User: The target is a bacterial SnoaL-like domain-containing protein: MSAADNKALVTAFYEQAFNDYQPEAAAAAHLGESYTQHNPEAHDGPQAFVGYVHWLRGQFPDLRLDIKRVIAEGDLVVTHSNLHLKPGDRGMAVADFWRVADGKIVEHWDVIQEVPEKSANDNTMF

The starting binder is a nanobody: EVQLVESGGGLVKPGGSLRLSCAASGFTFSYYRMAWFRQAPGKEREFVSAIGFMDVTLYADSVKGRFTISRDNAKNSLYLQMNSLRAEDTAVYYCAATKFLRVLQRIDYWGQGTLVTVSS

Modelled complex:
């Protein structure tokens, strides 16, 4: 698949799971059986992904993922996002790395931090 | 009104065991990552163990294999079973809770602590 196809796949998956609140459908359609997770606080596999989305949504029923940019090279896609846990919050800055194989997302890494109150500059983290 | 109340600390000989408990109130317990931290005299507070969603557990290398974290969502309680205790485990143990996505980055609530002394 092309890098553009991989970007579209990852974007559609992430939006469906988080913003449309359909993590089961998103995982069934787009995650590989072996979905390898590098987040040290999560298990491998599509079921762990689904459980994480439900757990997070149960705490933050109005959460919204705002994907700011998507970059792809070879089989890797990177999403740079603001995850808003509540309307109007500063959000969580998220960089997610996704590996695509045979039209499925098969591996994930992320880095996440809280958007701080203060900044040395007048720009956002996005 | 969030309260985290630890209990079960005490004096124990090396090689012994203790079970710590933390009673939680004032928040929806099942939505929080729960953790134990400890602080020895003259040292910075350090991570011991955490339990999160789907009962994913984390342990500091120094306690792995000796300590077991667990939770009972029906009783709003967090536990730490500490076996094969060593002198270096002597510390005040703190219950901690966070909704933050990574327990090691931020803690929302702390308990008052319970003292564990491991001494001959």
């Amino acid at each position: 698949m092309s890098a553009a196809d991989n970007k579209a796949l990852v974007t559609a998956f992430y939006e469906q799971a988080f913003n449309d609140y359909q993590p089961e459908a998103a995982a069934a359609a787009h995650l590989g059986e072996s979905y390898t997770q590098h987040n040290p606080e999560a298990h491998d596999g599509p079921q762990a992904f689904v459980g994480y989305v439900h757990w997070l949504r149960g705490q933050f029923p109005d959460l919204r993922l705002d994907i700011k940019r998507v970059i792809a090279e070879g089989d890797l896609v990177v999403t740079h996002s603001n995850l808003h846990l509540k309307p109007g919050d500063r959000g969580m800055a998220v960089a997610d790395f996704w590996r695509v194989a045979d039209g499925k997302i098969v591996e994930h890494w992320d880095v996440i931090q809280e958007v701080p109150e203060k900044s040395a500059n007048d720009n956002t983290m996005f | 009104e969030v309260q985290l109340v630890e209990s079960g600390g005490g004096l124990v000989k090396p090689g012994g065991s203790l079970r710590l408990s933390c009673a939680a109130s004032g928040f929806t317990f099942s939505y929080y990552r729960m953790a134990w931290f400890r602080q020895a005299p003259g040292k910075e507070r350090e991570f011991v163990s955490a339990i999160g969603f789907m009962d994913v557990t984390l342990y500091a290398d120094s306690v792995k294999g000796r300590f077991t974290i667990s939770r009972d969502n029906a009783k709003n309680s967090l536990y730490l079973q500490m076996n094969s205790l060593r002198a270096e485990d002597t510390a005040v143990y703190y219950c901690a809770a966070t909704k933050f996505l990574r327990v090691l980055q931020r803690i929302d609530y702390w308990g008052q602590g319970t003292l564990v002394t491991v001494s001959s």

Where do they meet?

Advisor: The modelled site includes the target's loop from Asn39 to His43, a helix bearing Tyr52, Trp55 and Gln59, and strands where hydrophobic Met92 and Ile112 lie near acidic Asp110 and Glu114. All three nanobody CDRs take part, and numbering is sequential along each chain. No binder here has been made or tested; all structures and outcomes are predictions.

User: Each step is compared with the parent sequence, the best design so far. What does F100E do?

Advisor: It ranks far worse. The binder's Phe100, in CDR3, rests against target Met92 and Glu114, whereas the glutamate variant cannot be placed reliably. A negative charge beside Glu114 is probably repelled.

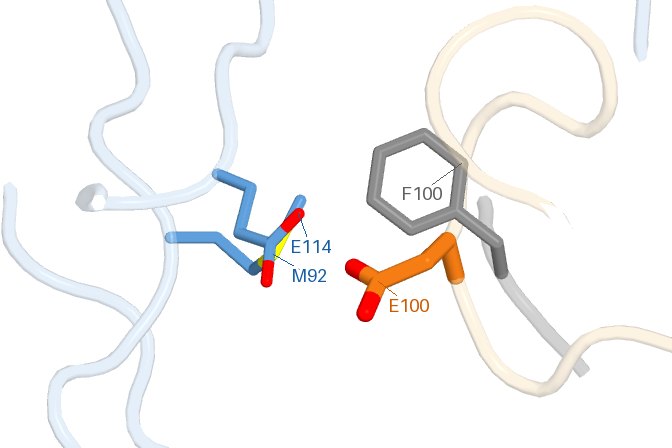
F100E is shown with target Met92 and Glu114, with the old side chain gray, the new one orange and target residues blue. Each close-up shows one of several predicted models, with close polar atoms joined by dashes; a bond that most other predictions lack is treated as absent in the text.

User: And K99Q, next door?

Advisor: This change is predicted to boost binding and joins the parent sequence. The binder's Lys99 only leans on target Gln59, while Gln99 hydrogen-bonds to it and also meets target Phe60. A neutral amide may suit this partly hydrophobic spot better than a charge.

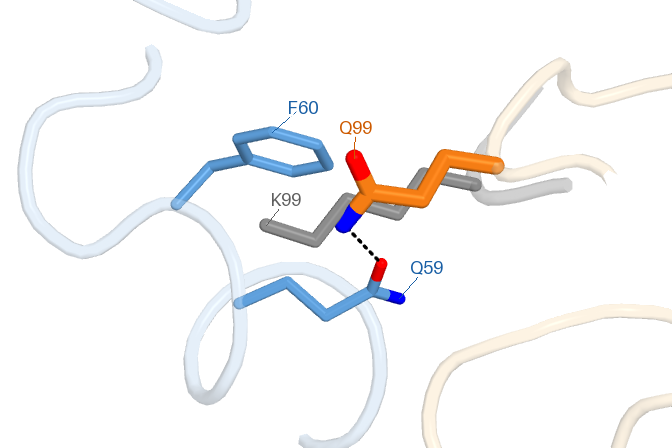
K99Q is shown with target Gln59 and Phe60.

User: How does R106Y fare?

Advisor: The variant is expected to be a much weaker binder and is dropped. Arg106 in CDR3 forms a salt bridge with target Glu114. Tyrosine cannot supply the positive charge, which may be why the binder's placement becomes uncertain.

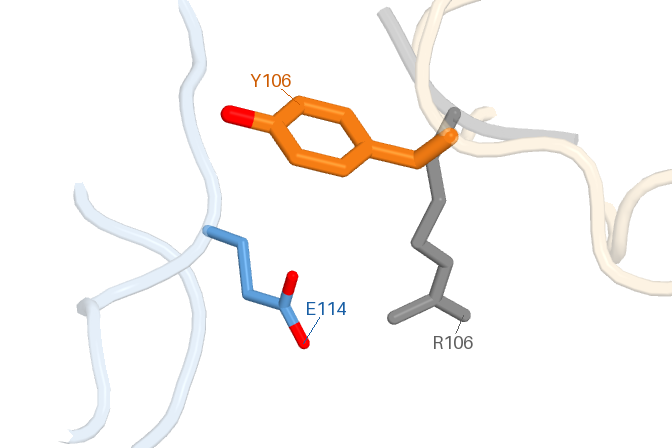
R106Y is shown near target Glu114, with the variant laid onto the earlier design's pose.

User: What about Y31N, in CDR1?

Advisor: It ranks about the same, so Tyr31 stays. The tyrosine lies against target Gly58 and Gln59, with backbone-mediated hydrogen bonds to both. Asparagine retains only the packing with Gln59, suggesting that the other contacts add little.

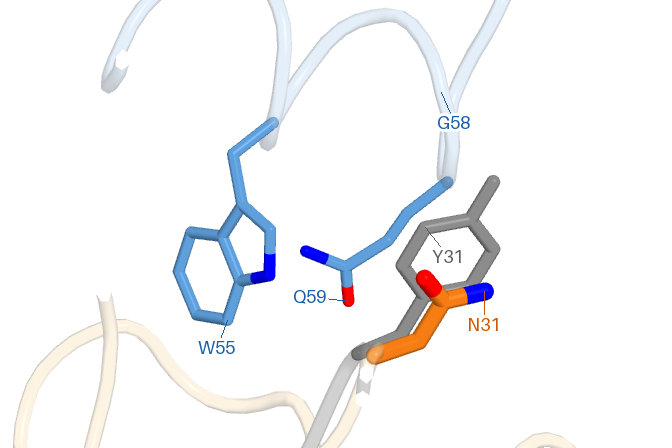
Y31N is shown with target Trp55, Gly58 and Gln59.

User: And Y31P at the same position?

Advisor: Proline is predicted to be harmless, but brings no gain and is not kept. It touches target Gln59 and gives up tyrosine's other contacts. A backbone hydrogen bond to target Trp55 shifts from binder Ser30 to Pro31, and binder Phe53 gains contact with target Ala42. The loop seems able to adjust.

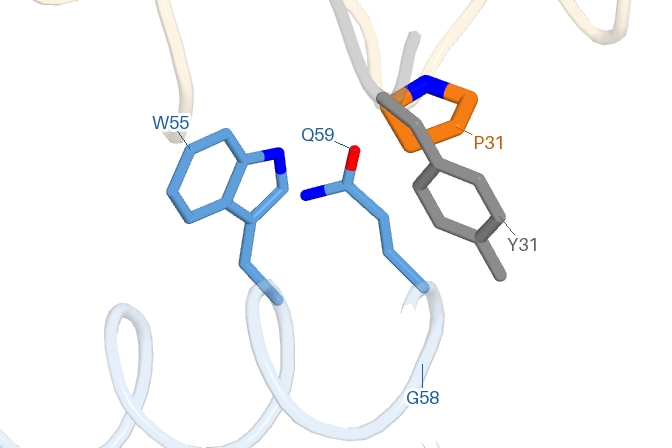
Y31P is shown with target Trp55, Gly58 and Gln59.

User: What happens with M54E, in CDR2?

Advisor: It ranks better and is carried forward. In the parent sequence, Met54 hydrogen-bonds through its backbone to target His43, and Glu54 does likewise. Binder Tyr31 meanwhile trades its hydrogen bond to target Gly58 for contact with Trp55. These contacts do not clearly explain the gain.

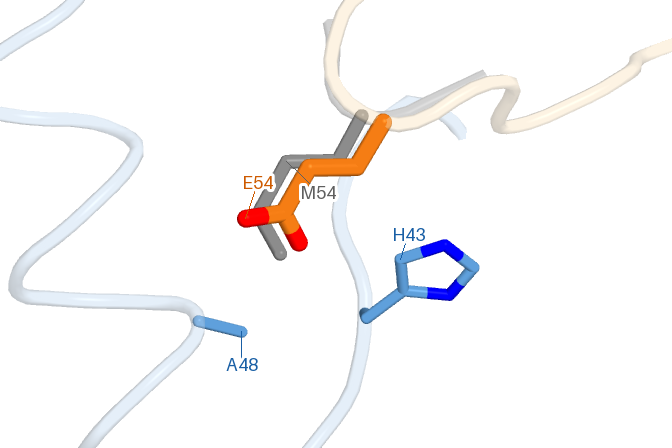
M54E is shown with target His43 and Ala48.

User: What does F100A do?

Advisor: It is predicted to be helpful, and Ala100 enters the parent sequence. The binder's Phe100 lies against target Met92 and Glu114, while alanine only grazes Glu114. Since less contact ranks better, the ring may carry a cost, perhaps by crowding CDR3.

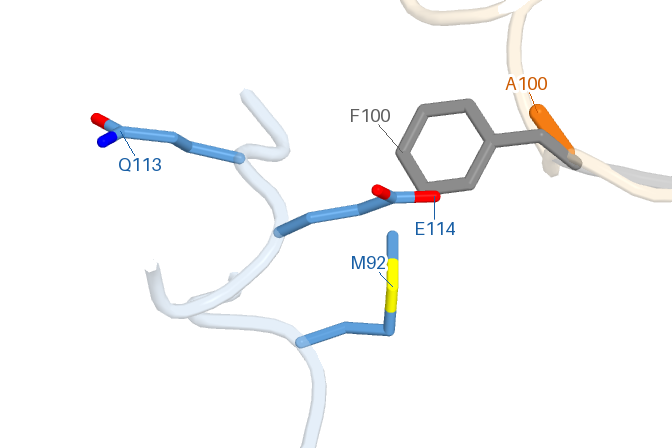
F100A is shown with target Met92, Gln113 and Glu114.

User: How about F53M?

Advisor: This step ranks worse, so Phe53 remains in CDR2. Both side chains sit against Gly51, Tyr52 and Trp55 on the target helix, but a rigid ring probably fits that aromatic surface better. Binder Arg33 also loses its hydrogen bond to Tyr52, while binder Tyr31 leaves Trp55 and regains its bond to target Gly58.

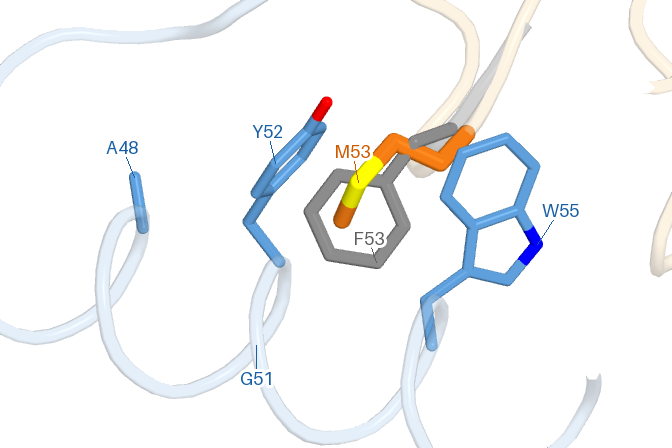
F53M is shown with target Gly51, Tyr52 and Trp55.

User: And Q105R?

Advisor: It is predicted to diminish binding and is set aside. Gln105 in CDR3 hydrogen-bonds to the backbone of target Ile112 and rests on Gln113, whereas arginine merely brushes both. The shorter amide appears better matched to this strand, despite the acidic residues nearby.

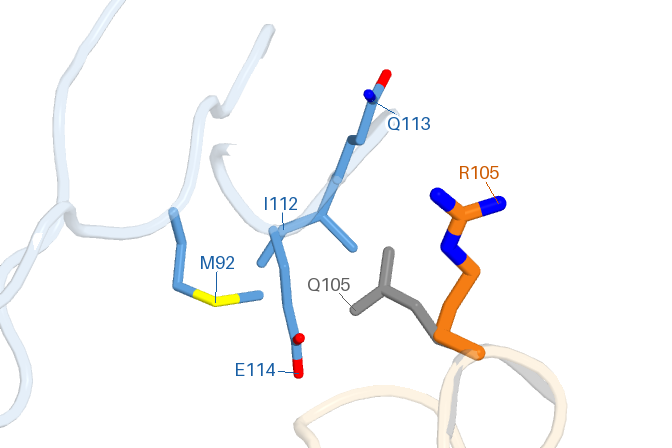
Q105R is shown with target Ile112 and Gln113.

User: What comes of A100Y?

Advisor: A weaker binder is expected, so Ala100 stays. Where alanine hardly reaches the target, tyrosine contacts its Met92 and Glu114 and hydrogen-bonds to the Glu114 backbone. As with phenylalanine, bulk here seems to cost more than the added contacts return.

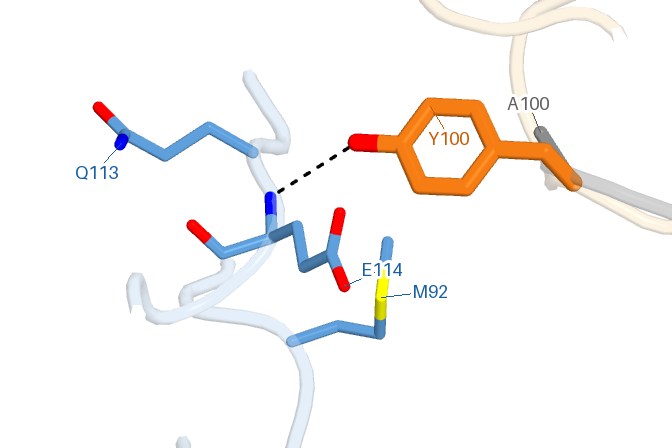
A100Y is shown with target Met92, Gln113 and Glu114.

User: What about V56A, in CDR2?

Advisor: The ranking is essentially unchanged, and the parent sequence keeps Val56. Valine covers Glu41, Ala42 and His43 in the target loop. Alanine still meets Glu41 and His43, so the Ala42 contact looks dispensable.

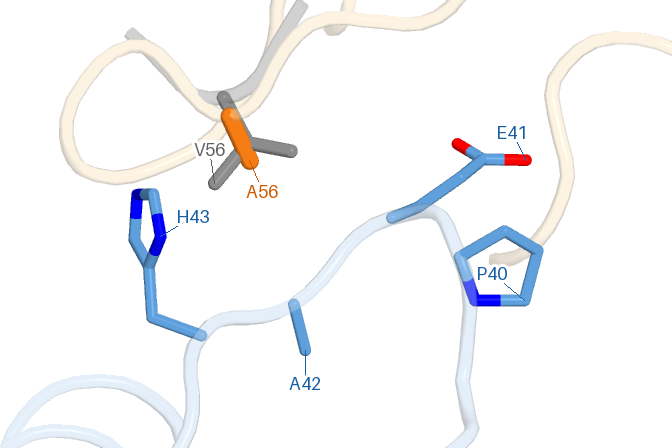
V56A is shown with target Glu41, Ala42 and His43.

User: How does R33Y compare?

Advisor: It ranks worse and is not adopted. Arg33 in CDR1 forms a salt bridge with target Glu41, hydrogen-bonds to Tyr52 and lies against Trp55. Tyrosine keeps the Trp55 contact and hydrogen-bonds to Glu41, but loses the charge pairing and the Tyr52 bond, a likely source of the decline. Binder Gln99 also loses touch with target Phe60.

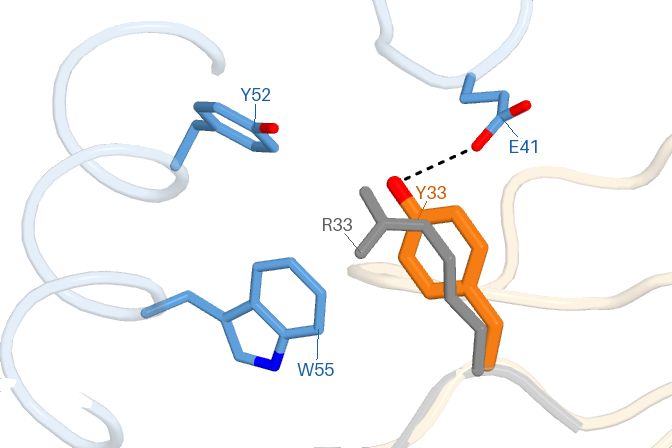
R33Y is shown with target Glu41, Tyr52 and Trp55.

User: And V56Y?

Advisor: This change is predicted to be very harmful, so the binder retains Val56. Tyrosine keeps contact with target Glu41 and His43, adds a hydrogen bond to Glu41 and loses Ala42. Alanine loses that same contact without penalty, so the likelier problem is fitting a large ring against the loop.

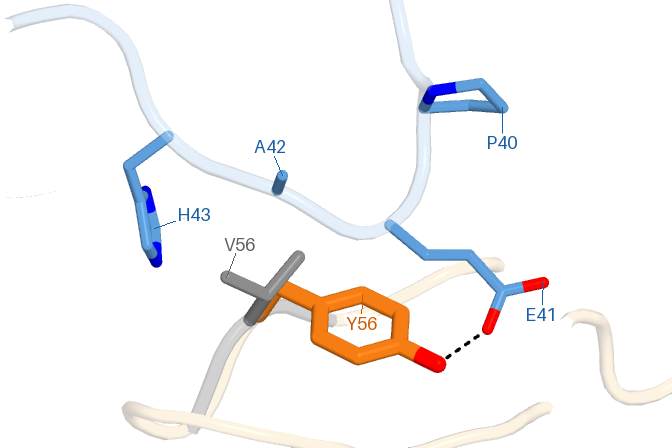
V56Y is shown with target Glu41, Ala42 and His43.

User: What does L101F do?

Advisor: It ranks about level with the parent sequence, which keeps Leu101. This CDR3 leucine sits on a hydrophobic patch of target Leu85, Met92 and Ile112. Phenylalanine additionally reaches target Leu56 and Leu83. Elsewhere, binder Tyr31 regains its bond to target Gly58 and binder Gln99 parts from target Phe60. The patch appears to accept either side chain.

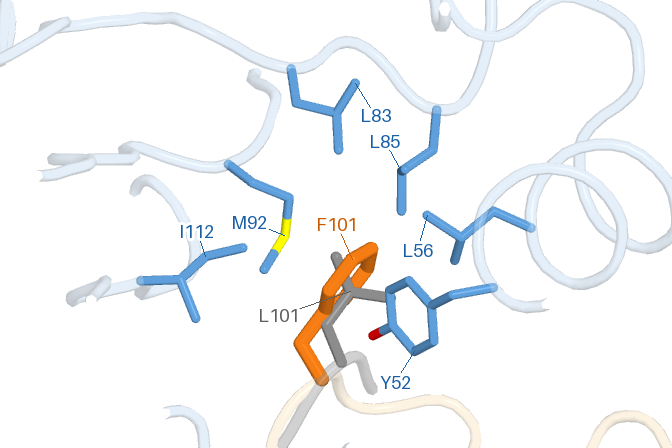
L101F is shown with target Leu56, Leu83, Leu85, Met92 and Ile112.

User: How about R102D?

Advisor: It ranks far worse and is rejected. Arg102 in CDR3 forms a salt bridge with target Asp110 and lies along Glu41 and Ile112. Aspartate makes no consistent contact, and the binder adopts a different pose. Repulsion from Asp110 and Glu41 is a plausible cause.

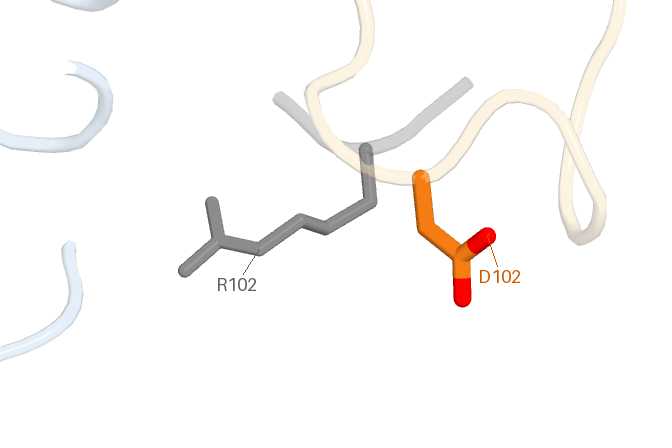
R102D is shown with the old binder laid onto the new pose and no target residue near enough to draw.

User: Which design ranks best overall?

Advisor: The one combining K99Q, M54E and F100A: EVQLVESGGGLVKPGGSLRLSCAASGFTFSYYRMAWFRQAPGKEREFVSAIGFEDVTLYADSVKGRFTISRDNAKNSLYLQMNSLRAEDTAVYYCAATQALRVLQRIDYWGQGTLVTVSS

It ranks far better than the starting nanobody, and its interface is predicted with confidence.

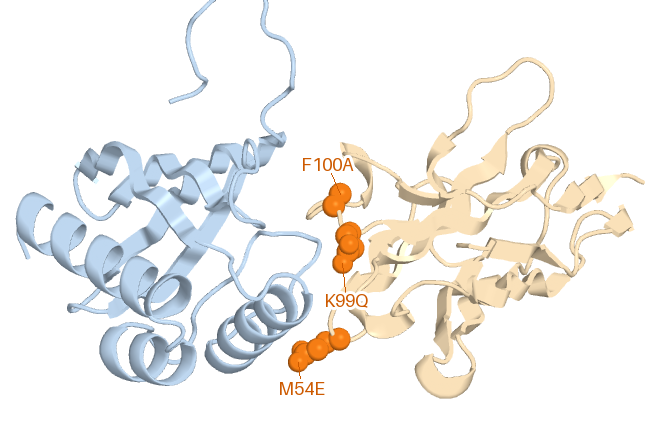
The whole final complex is shown with the target pale blue, the binder pale orange and the K99Q, M54E and F100A side chains as orange spheres.

User: So what does this target want from a binder?

Advisor: The predictions favor arginines at binder positions 33, 102 and 106, paired with target Glu41, Asp110 and Glu114 respectively. They also favor aromatic Phe53 against the target helix, leucine or phenylalanine at 101 on the hydrophobic patch, and glutamines at 99 and 105 to hydrogen-bond with target Gln59 and the Ile112 backbone. At binder position 54, glutamate is preferred to methionine for unclear reasons, while position 31 tolerates asparagine and proline.

Small side chains rank best at two binder positions: alanine at 100, and valine or alanine at 56. The predictions argue against aromatic rings at either, even when they add hydrogen bonds, and against negative charges at 100 or 102, which face acidic target residues.